Designing a minibinder against a TauD/TfdA-like protein

An arginine on a helix, with several more arginines and two leucines nearby, marks the site considered here. The target is a TauD/TfdA-like domain-containing protein from Hyphomicrobiales, and the binder is a helical miniprotein of 91 residues.

Target sequence: MTGPERSPSAVATVRDEVEERGYVLLKTYRPNTSGEEIASALGKVLTLGEGSPVHQLRPTPKDQTTPNTYSGIYGLDVFPFHTDMAHWRHPPRYIMLRCLVGFEEVPTLLADGAEIVREADDNVLARALVQPRRPVKGRLPLLRIFQPSEGFGLIRWDDKFFRPASRAGEHGVERFRAALGTVSKHSIALVERGDTVVIDNWRMLHARSPVPPACEGRILERAYLEQLH

Starting binder: MSDDDEDVDEFFEYMKEKLRILKKKVEDEEIKDAIEEIIELLDKYKDEIEKDEDLFEDLKALLEVFADSVEMKDIEYAKEIYNEIKKELGV

Structure prediction before any mutation:
Amino acid sequence: MTGPERSPSAVATVRDEVEERGYVLLKTYRPNTSGEEIASALGKVLTLGEGSPVHQLRPTPKDQTTPNTYSGIYGLDVFPFHTDMAHWRHPPRYIMLRCLVGFEEVPTLLADGAEIVREADDNVLARALVQPRRPVKGRLPLLRIFQPSEGFGLIRWDDKFFRPASRAGEHGVERFRAALGTVSKHSIALVERGDTVVIDNWRMLHARSPVPPACEGRILERAYLEQLH
Amino acid sequence: MSDDDEDVDEFFEYMKEKLRILKKKVEDEEIKDAIEEIIELLDKYKDEIEKDEDLFEDLKALLEVFADSVEMKDIEYAKEIYNEIKKELGV
């Protein structure tokens, strides 16, 4: 019962892989350990409200949710490529998705924002201003699609929740959408209990395939991390 | 709260210095005048900006886009963003 010392070495490997590729898939990673312990072992957990920082994600029909939410818009249909909390001034850096009950028929798709920036021109995307379609905490923040910084920076994308806020924003949205259609996609199957993916939310876009009726028992855990250990 | 004031101070010094350097390189006289006015507006409205984090963050985005546009010689877009900066400040 003395395996915890190996976790720090595995965590260092996780950070290196995420820095290099934008994500890492850990197959059947400590399947009997709670999502809270896994998230804390992987990084500094971000708490976004009351209760557990680990949330269960279950397929939810559109008519059982509040309008203008992701569940209210997409329900069981395809959830197109986006970054989480794209309309926030400071989106969370990392996403942990962890399988409790999975189905091969509902893969998670990833697209590399670094490839999109190269394809769509970093200067075009960095000058593209967008805003949420509805107020966030009573305000419509002005946001850049691409915020360059040392290394790569931050990409944000959510076709449904924000709109161009300038003429260059219209151009940048069009260029981003075209580049997204061109770049390679990666398919991640979270099938077995403990399958865990860590995604750099400032770099990688992710999407969910449609949920067929046979797969409505799907349960993932999600946590946000400020940094990886 | 004091950390927010230091963040505004650091950004203002960075942005004003960046704009002064850009002014020396830019050929368009209207953009030179816009740069000078922006620097003056940052000084004039500093207290108001320090008290309003949402205003500061929106201005930060606009100022970075303005500076990038000037550097890339996208003069018409730089002028559009200059007008948006004034609008955010109520000028």

That arginine is the target's Arg127. All structures and binding changes here come from a computational model that assesses predicted interfaces, and none is measured. Each variant mutates the current lead, initially the starting binder, and is compared with it.

1. D58Q replaces an aspartate in binder helix 3 with a neutral amide. The starting binder has no reliable placement on the target, so Asp58 has no assignable contacts. Predicted binding is reduced. The variant cannot be placed reliably either, though losing a negative charge may be costly near so many arginines.

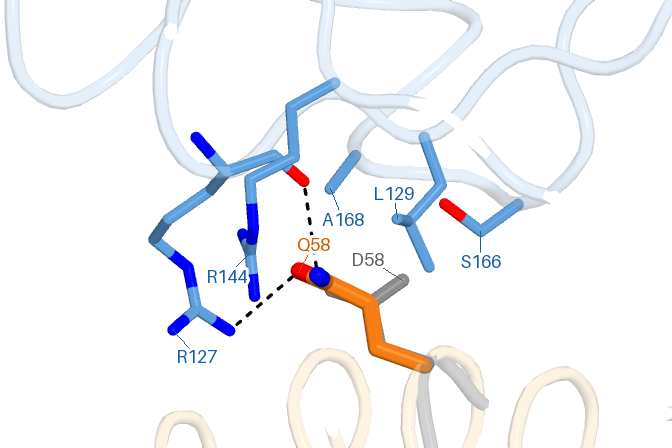
D58Q, with the old binder overlaid on the new pose, showing the old side chain in gray, the new in orange, and target Arg127, Leu129, Arg144, Ser166 and Ala168 in blue. Each close-up shows one of several predicted models, with close polar atoms joined by dashes; the text counts only contacts that most of the models share.

2. E80R reverses a charge in binder helix 4, where the partners of Glu80 are likewise unknown. The mutation is predicted to be harmless, but brings no gain and is not kept. The pose remains too uncertain to explain this tolerance.

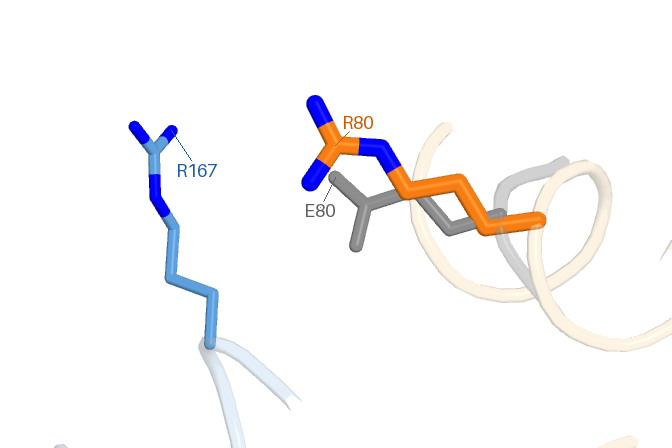
E80R beside target Arg167.

3. L62Y puts a phenol ring in place of Leu62, a helix 3 residue without established contacts. Predicted affinity falls. No dependable pose emerges, so a poor fit of the larger side chain is only a guess.

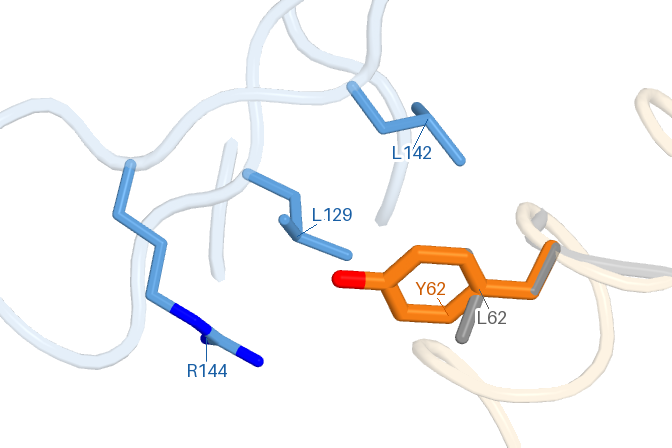
L62Y near target Leu129, Leu142 and Arg144, with the old binder overlaid on the new pose.

4. E88D shortens Glu88 in binder helix 4 while keeping its charge; its contacts are also undefined. This is predicted to weaken binding. With the placement still unsettled, the structure offers no explanation.

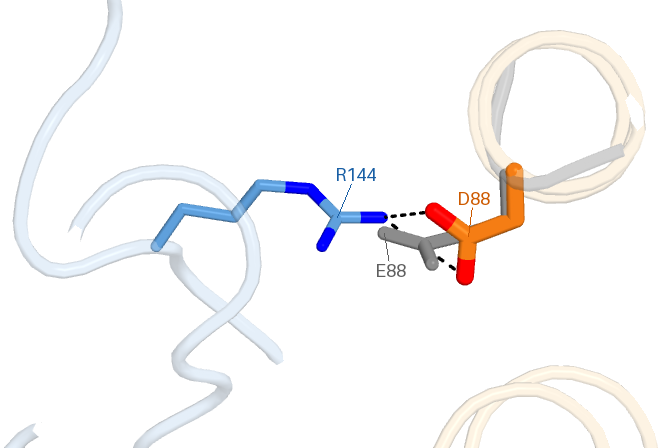
E88D near target Arg144, with the old binder superimposed on the new pose.

5. L62F returns to Leu62 of the unplaced starting binder, this time with a ring that lacks a hydroxyl. The mutation is predicted to be harmful. Contacts remain uncertain, but since both aromatics do worse than leucine, ring size or shape is a likelier problem than the hydroxyl.

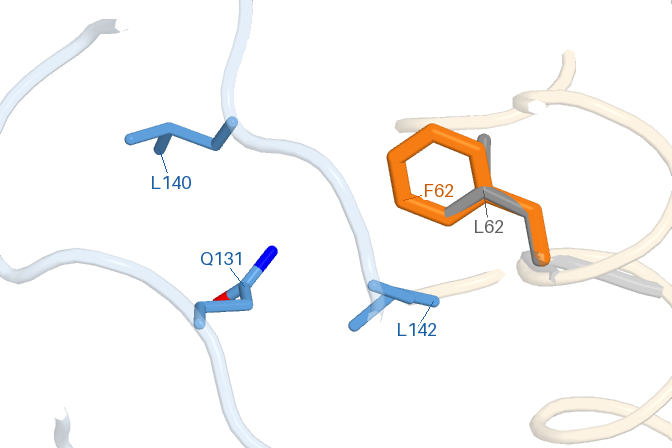
L62F near target Gln131, Leu140 and Leu142, with the old binder overlaid on the new pose.

6. M72L exchanges the flexible Met72 in helix 3, which has no assignable partners, for a branched hydrophobic residue. Predicted binding is improved, and the variant becomes the current lead. The binder now adopts a credible pose, with Leu72 resting against target Asn123 and Arg127. Leucine may fit their side-chain carbons while giving up less freedom of motion than methionine.

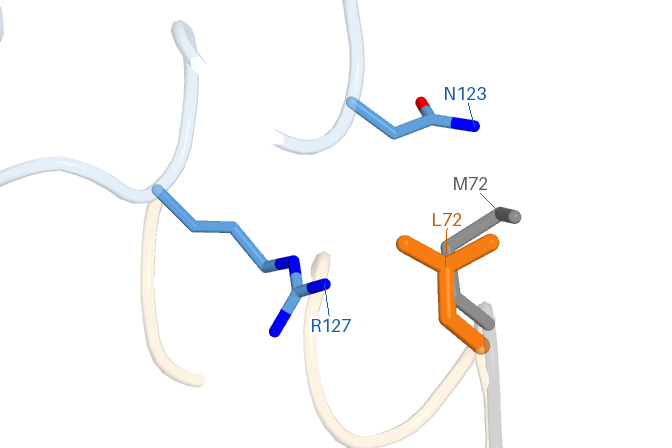
M72L beside target Asn123 and Arg127.

7. L72S substitutes a small polar residue for the leucine lying against target Asn123 and Arg127. Predicted affinity falls sharply, so Leu72 stays. With serine the binder again lacks a reliable pose, which suggests that nonpolar packing here helps to anchor it.

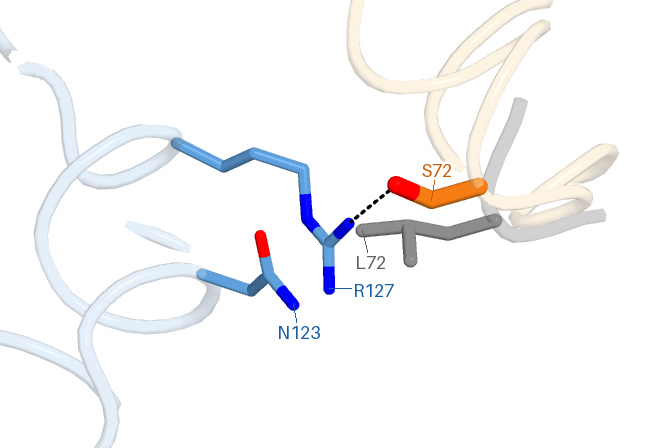
L72S beside target Asn123 and Arg127.

8. L55Y enlarges Leu55 in helix 3, which only grazes target Arg139. The change is predicted to weaken binding and is discarded. Tyr55 makes just as little contact. Elsewhere, binder Glu64 gains a salt bridge to target Arg144, while binder Ala61 loses its packing against that arginine. The ring may shift the helix without adding useful contact of its own.

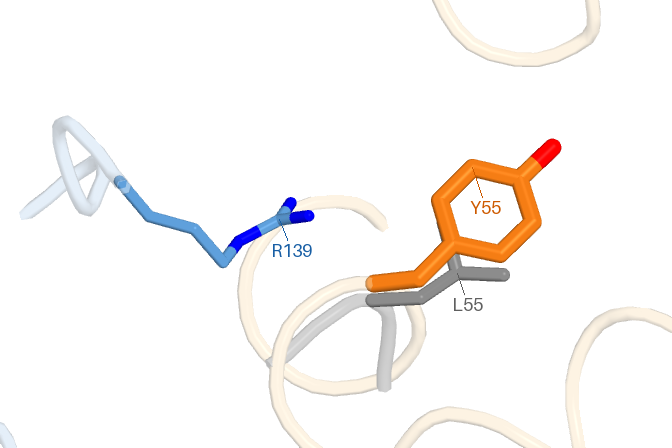
L55Y beside target Arg139.

9. E76H places an imidazole in helix 4, where Glu76 makes only marginal contact with target Arg167. Predicted binding is reduced, and glutamate is retained. His76 does form a hydrogen bond to Arg167, but this probably fails to replace the attraction between opposite charges, which acts even at a distance.

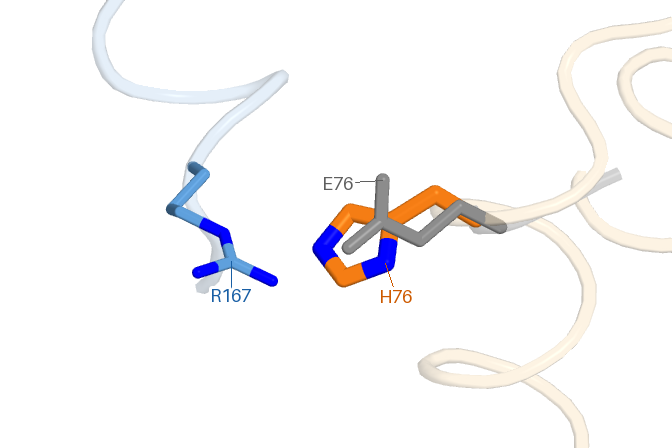
E76H beside target Arg167.

10. D68Q alters Asp68 in helix 3, which lies against target Arg127 and forms a salt bridge with target Arg144. The mutation is predicted to be harmful and is dropped. Gln68 keeps the Arg127 contact and hydrogen-bonds to target Asn123, but the salt bridge is gone. A polar amide apparently offers too little in exchange.

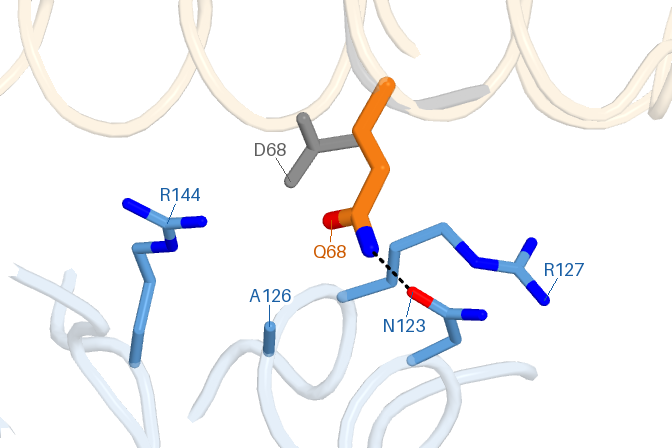
D68Q among target Asn123, Ala126, Arg127 and Arg144.

11. Y77D swaps a large aromatic in helix 4 for a short acid. Tyr77 hydrogen-bonds to target Ser166 and the backbone of Arg127, and rests against target Ser166 and Ala168. Predicted affinity rises markedly, making this the current lead. Asp77 trades those contacts for a salt bridge with Arg127, while binder Glu80 now meets Ser166 and hydrogen-bonds to the backbone of target Arg167. Charge pairing probably contributes, and removing the ring may let helix 4 settle closer.

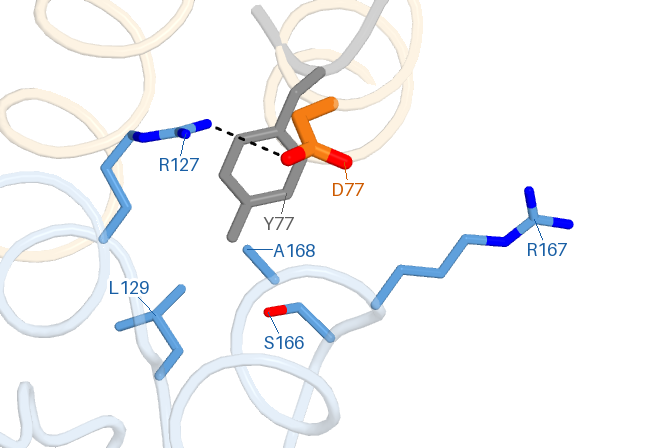
Y77D among target Arg127, Leu129, Ser166, Arg167 and Ala168.

12. I31V trims one carbon from Ile31 in helix 2, which has no lasting contact with the target. Predicted binding is essentially unchanged, and the mutation is not adopted. Val31 also stays off the interface, consistent with this result. Binder Glu76 gains packing against target Arg167, without evident benefit.

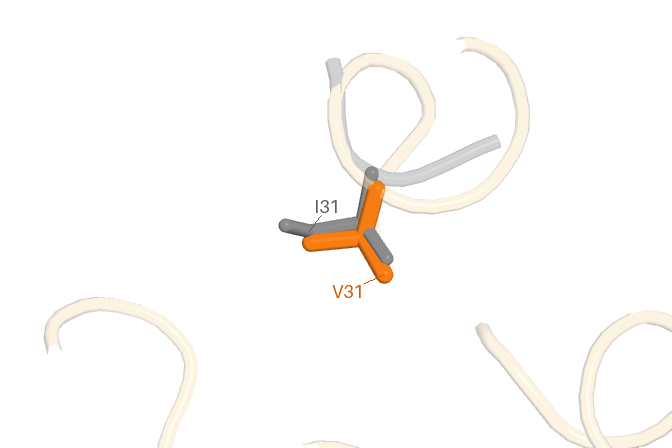
I31V, with no target residue near enough to be drawn.

13. S69D adds an acid to helix 3 at Ser69, which just brushes target Arg127. Predicted affinity falls, so serine remains. Asp69 forms a salt bridge with Arg127, but a backbone hydrogen bond between binder Asp54 and target Arg89 disappears. Arg127 already pairs with binder Asp77, so another acid may crowd like charges and disturb the far end of helix 3.

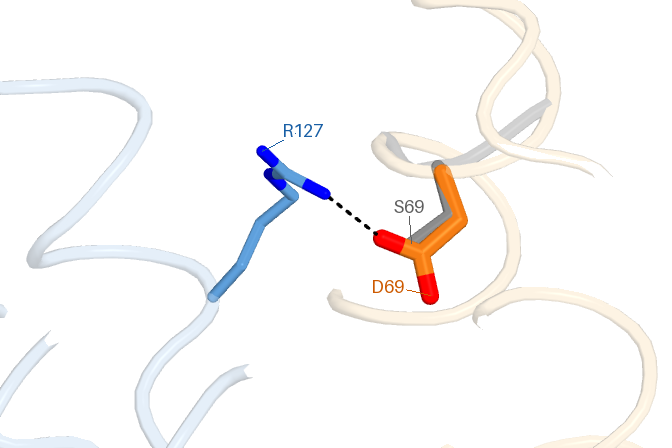
S69D beside target Arg127.

14. D68L makes position 68 nonpolar, replacing the aspartate that touches target Arg127 and pairs with target Arg144. This is predicted to strengthen binding, and the variant becomes the current lead. Leu68 gives up the salt bridge but nestles against target Asn123, Ala126 and Arg127. Glutamine also removes the charge and does worse, so the gain likely comes from hydrophobic packing.

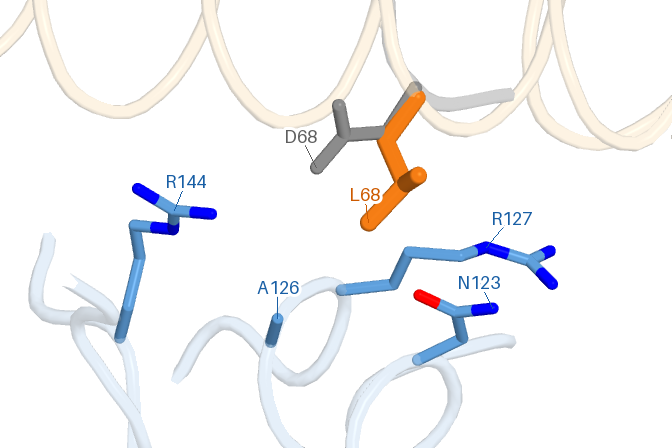
D68L among target Asn123, Ala126, Arg127 and Arg144.

15. V26I adds a carbon to Val26, a binder loop residue with no persistent target contact. Predicted binding is about the same, and valine is kept. Ile26 does not engage the target either, which probably accounts for the indifference.

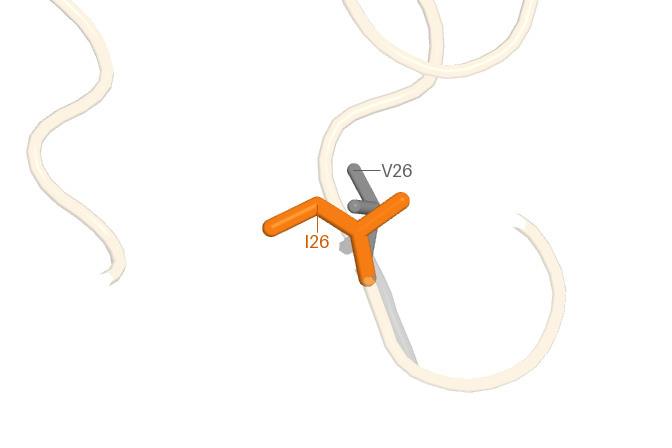
V26I, with no target residue close enough to show.

The best design overall carries D68L/M72L/Y77D. Its predicted binding is greatly improved over the start, and its interface is modelled with confidence.

Final binder: MSDDDEDVDEFFEYMKEKLRILKKKVEDEEIKDAIEEIIELLDKYKDEIEKDEDLFEDLKALLEVFALSVELKDIEDAKEIYNEIKKELGV

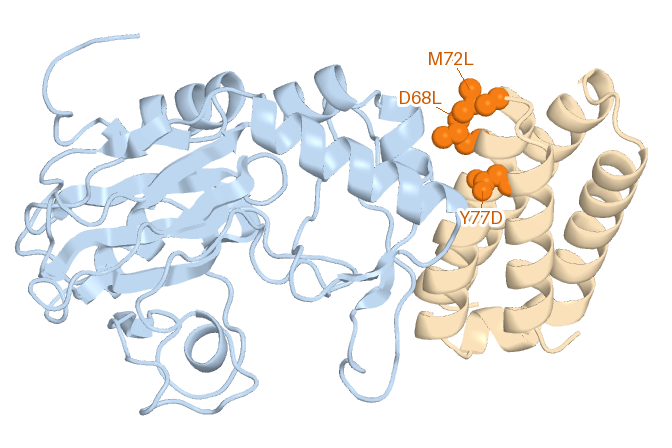
The final complex, with the target pale blue, the binder pale orange and the side chains of D68L/M72L/Y77D as orange spheres.

The predictions favor a binder that lays aliphatic side chains along the site and flanks them with acids. Binder Leu68 and Leu72 cover the target helix around Asn123 and Arg127. Farther along helix 3, Val65 meets target Arg127, Leu129 and Arg144, Ala61 and Glu64 lie against Arg144, and Leu62 touches target Leu142.

At one end of this strip, binder Asp54 pairs with target Arg89, and binder Asp58 with both Arg89 and Arg139, which may explain the predicted cost of D58Q. At the other, binder Asp74 and Asp77 pair with target Arg127, and binder Glu76 and Asp77 with target Arg167, whose backbone hydrogen-bonds to binder Glu80.

The predictions disfavor tyrosine at binder position 55, aromatics at 62, glutamine at 68, aspartate at 69, serine at 72, and loss of the acid at 58 or 76. An extra salt bridge or hydrogen bond does not by itself raise predicted affinity. Arginine offers both a charged tip and a nonpolar stem, and the favored design serves Arg127 in both ways, with an aspartate at 77 and leucines at 68 and 72.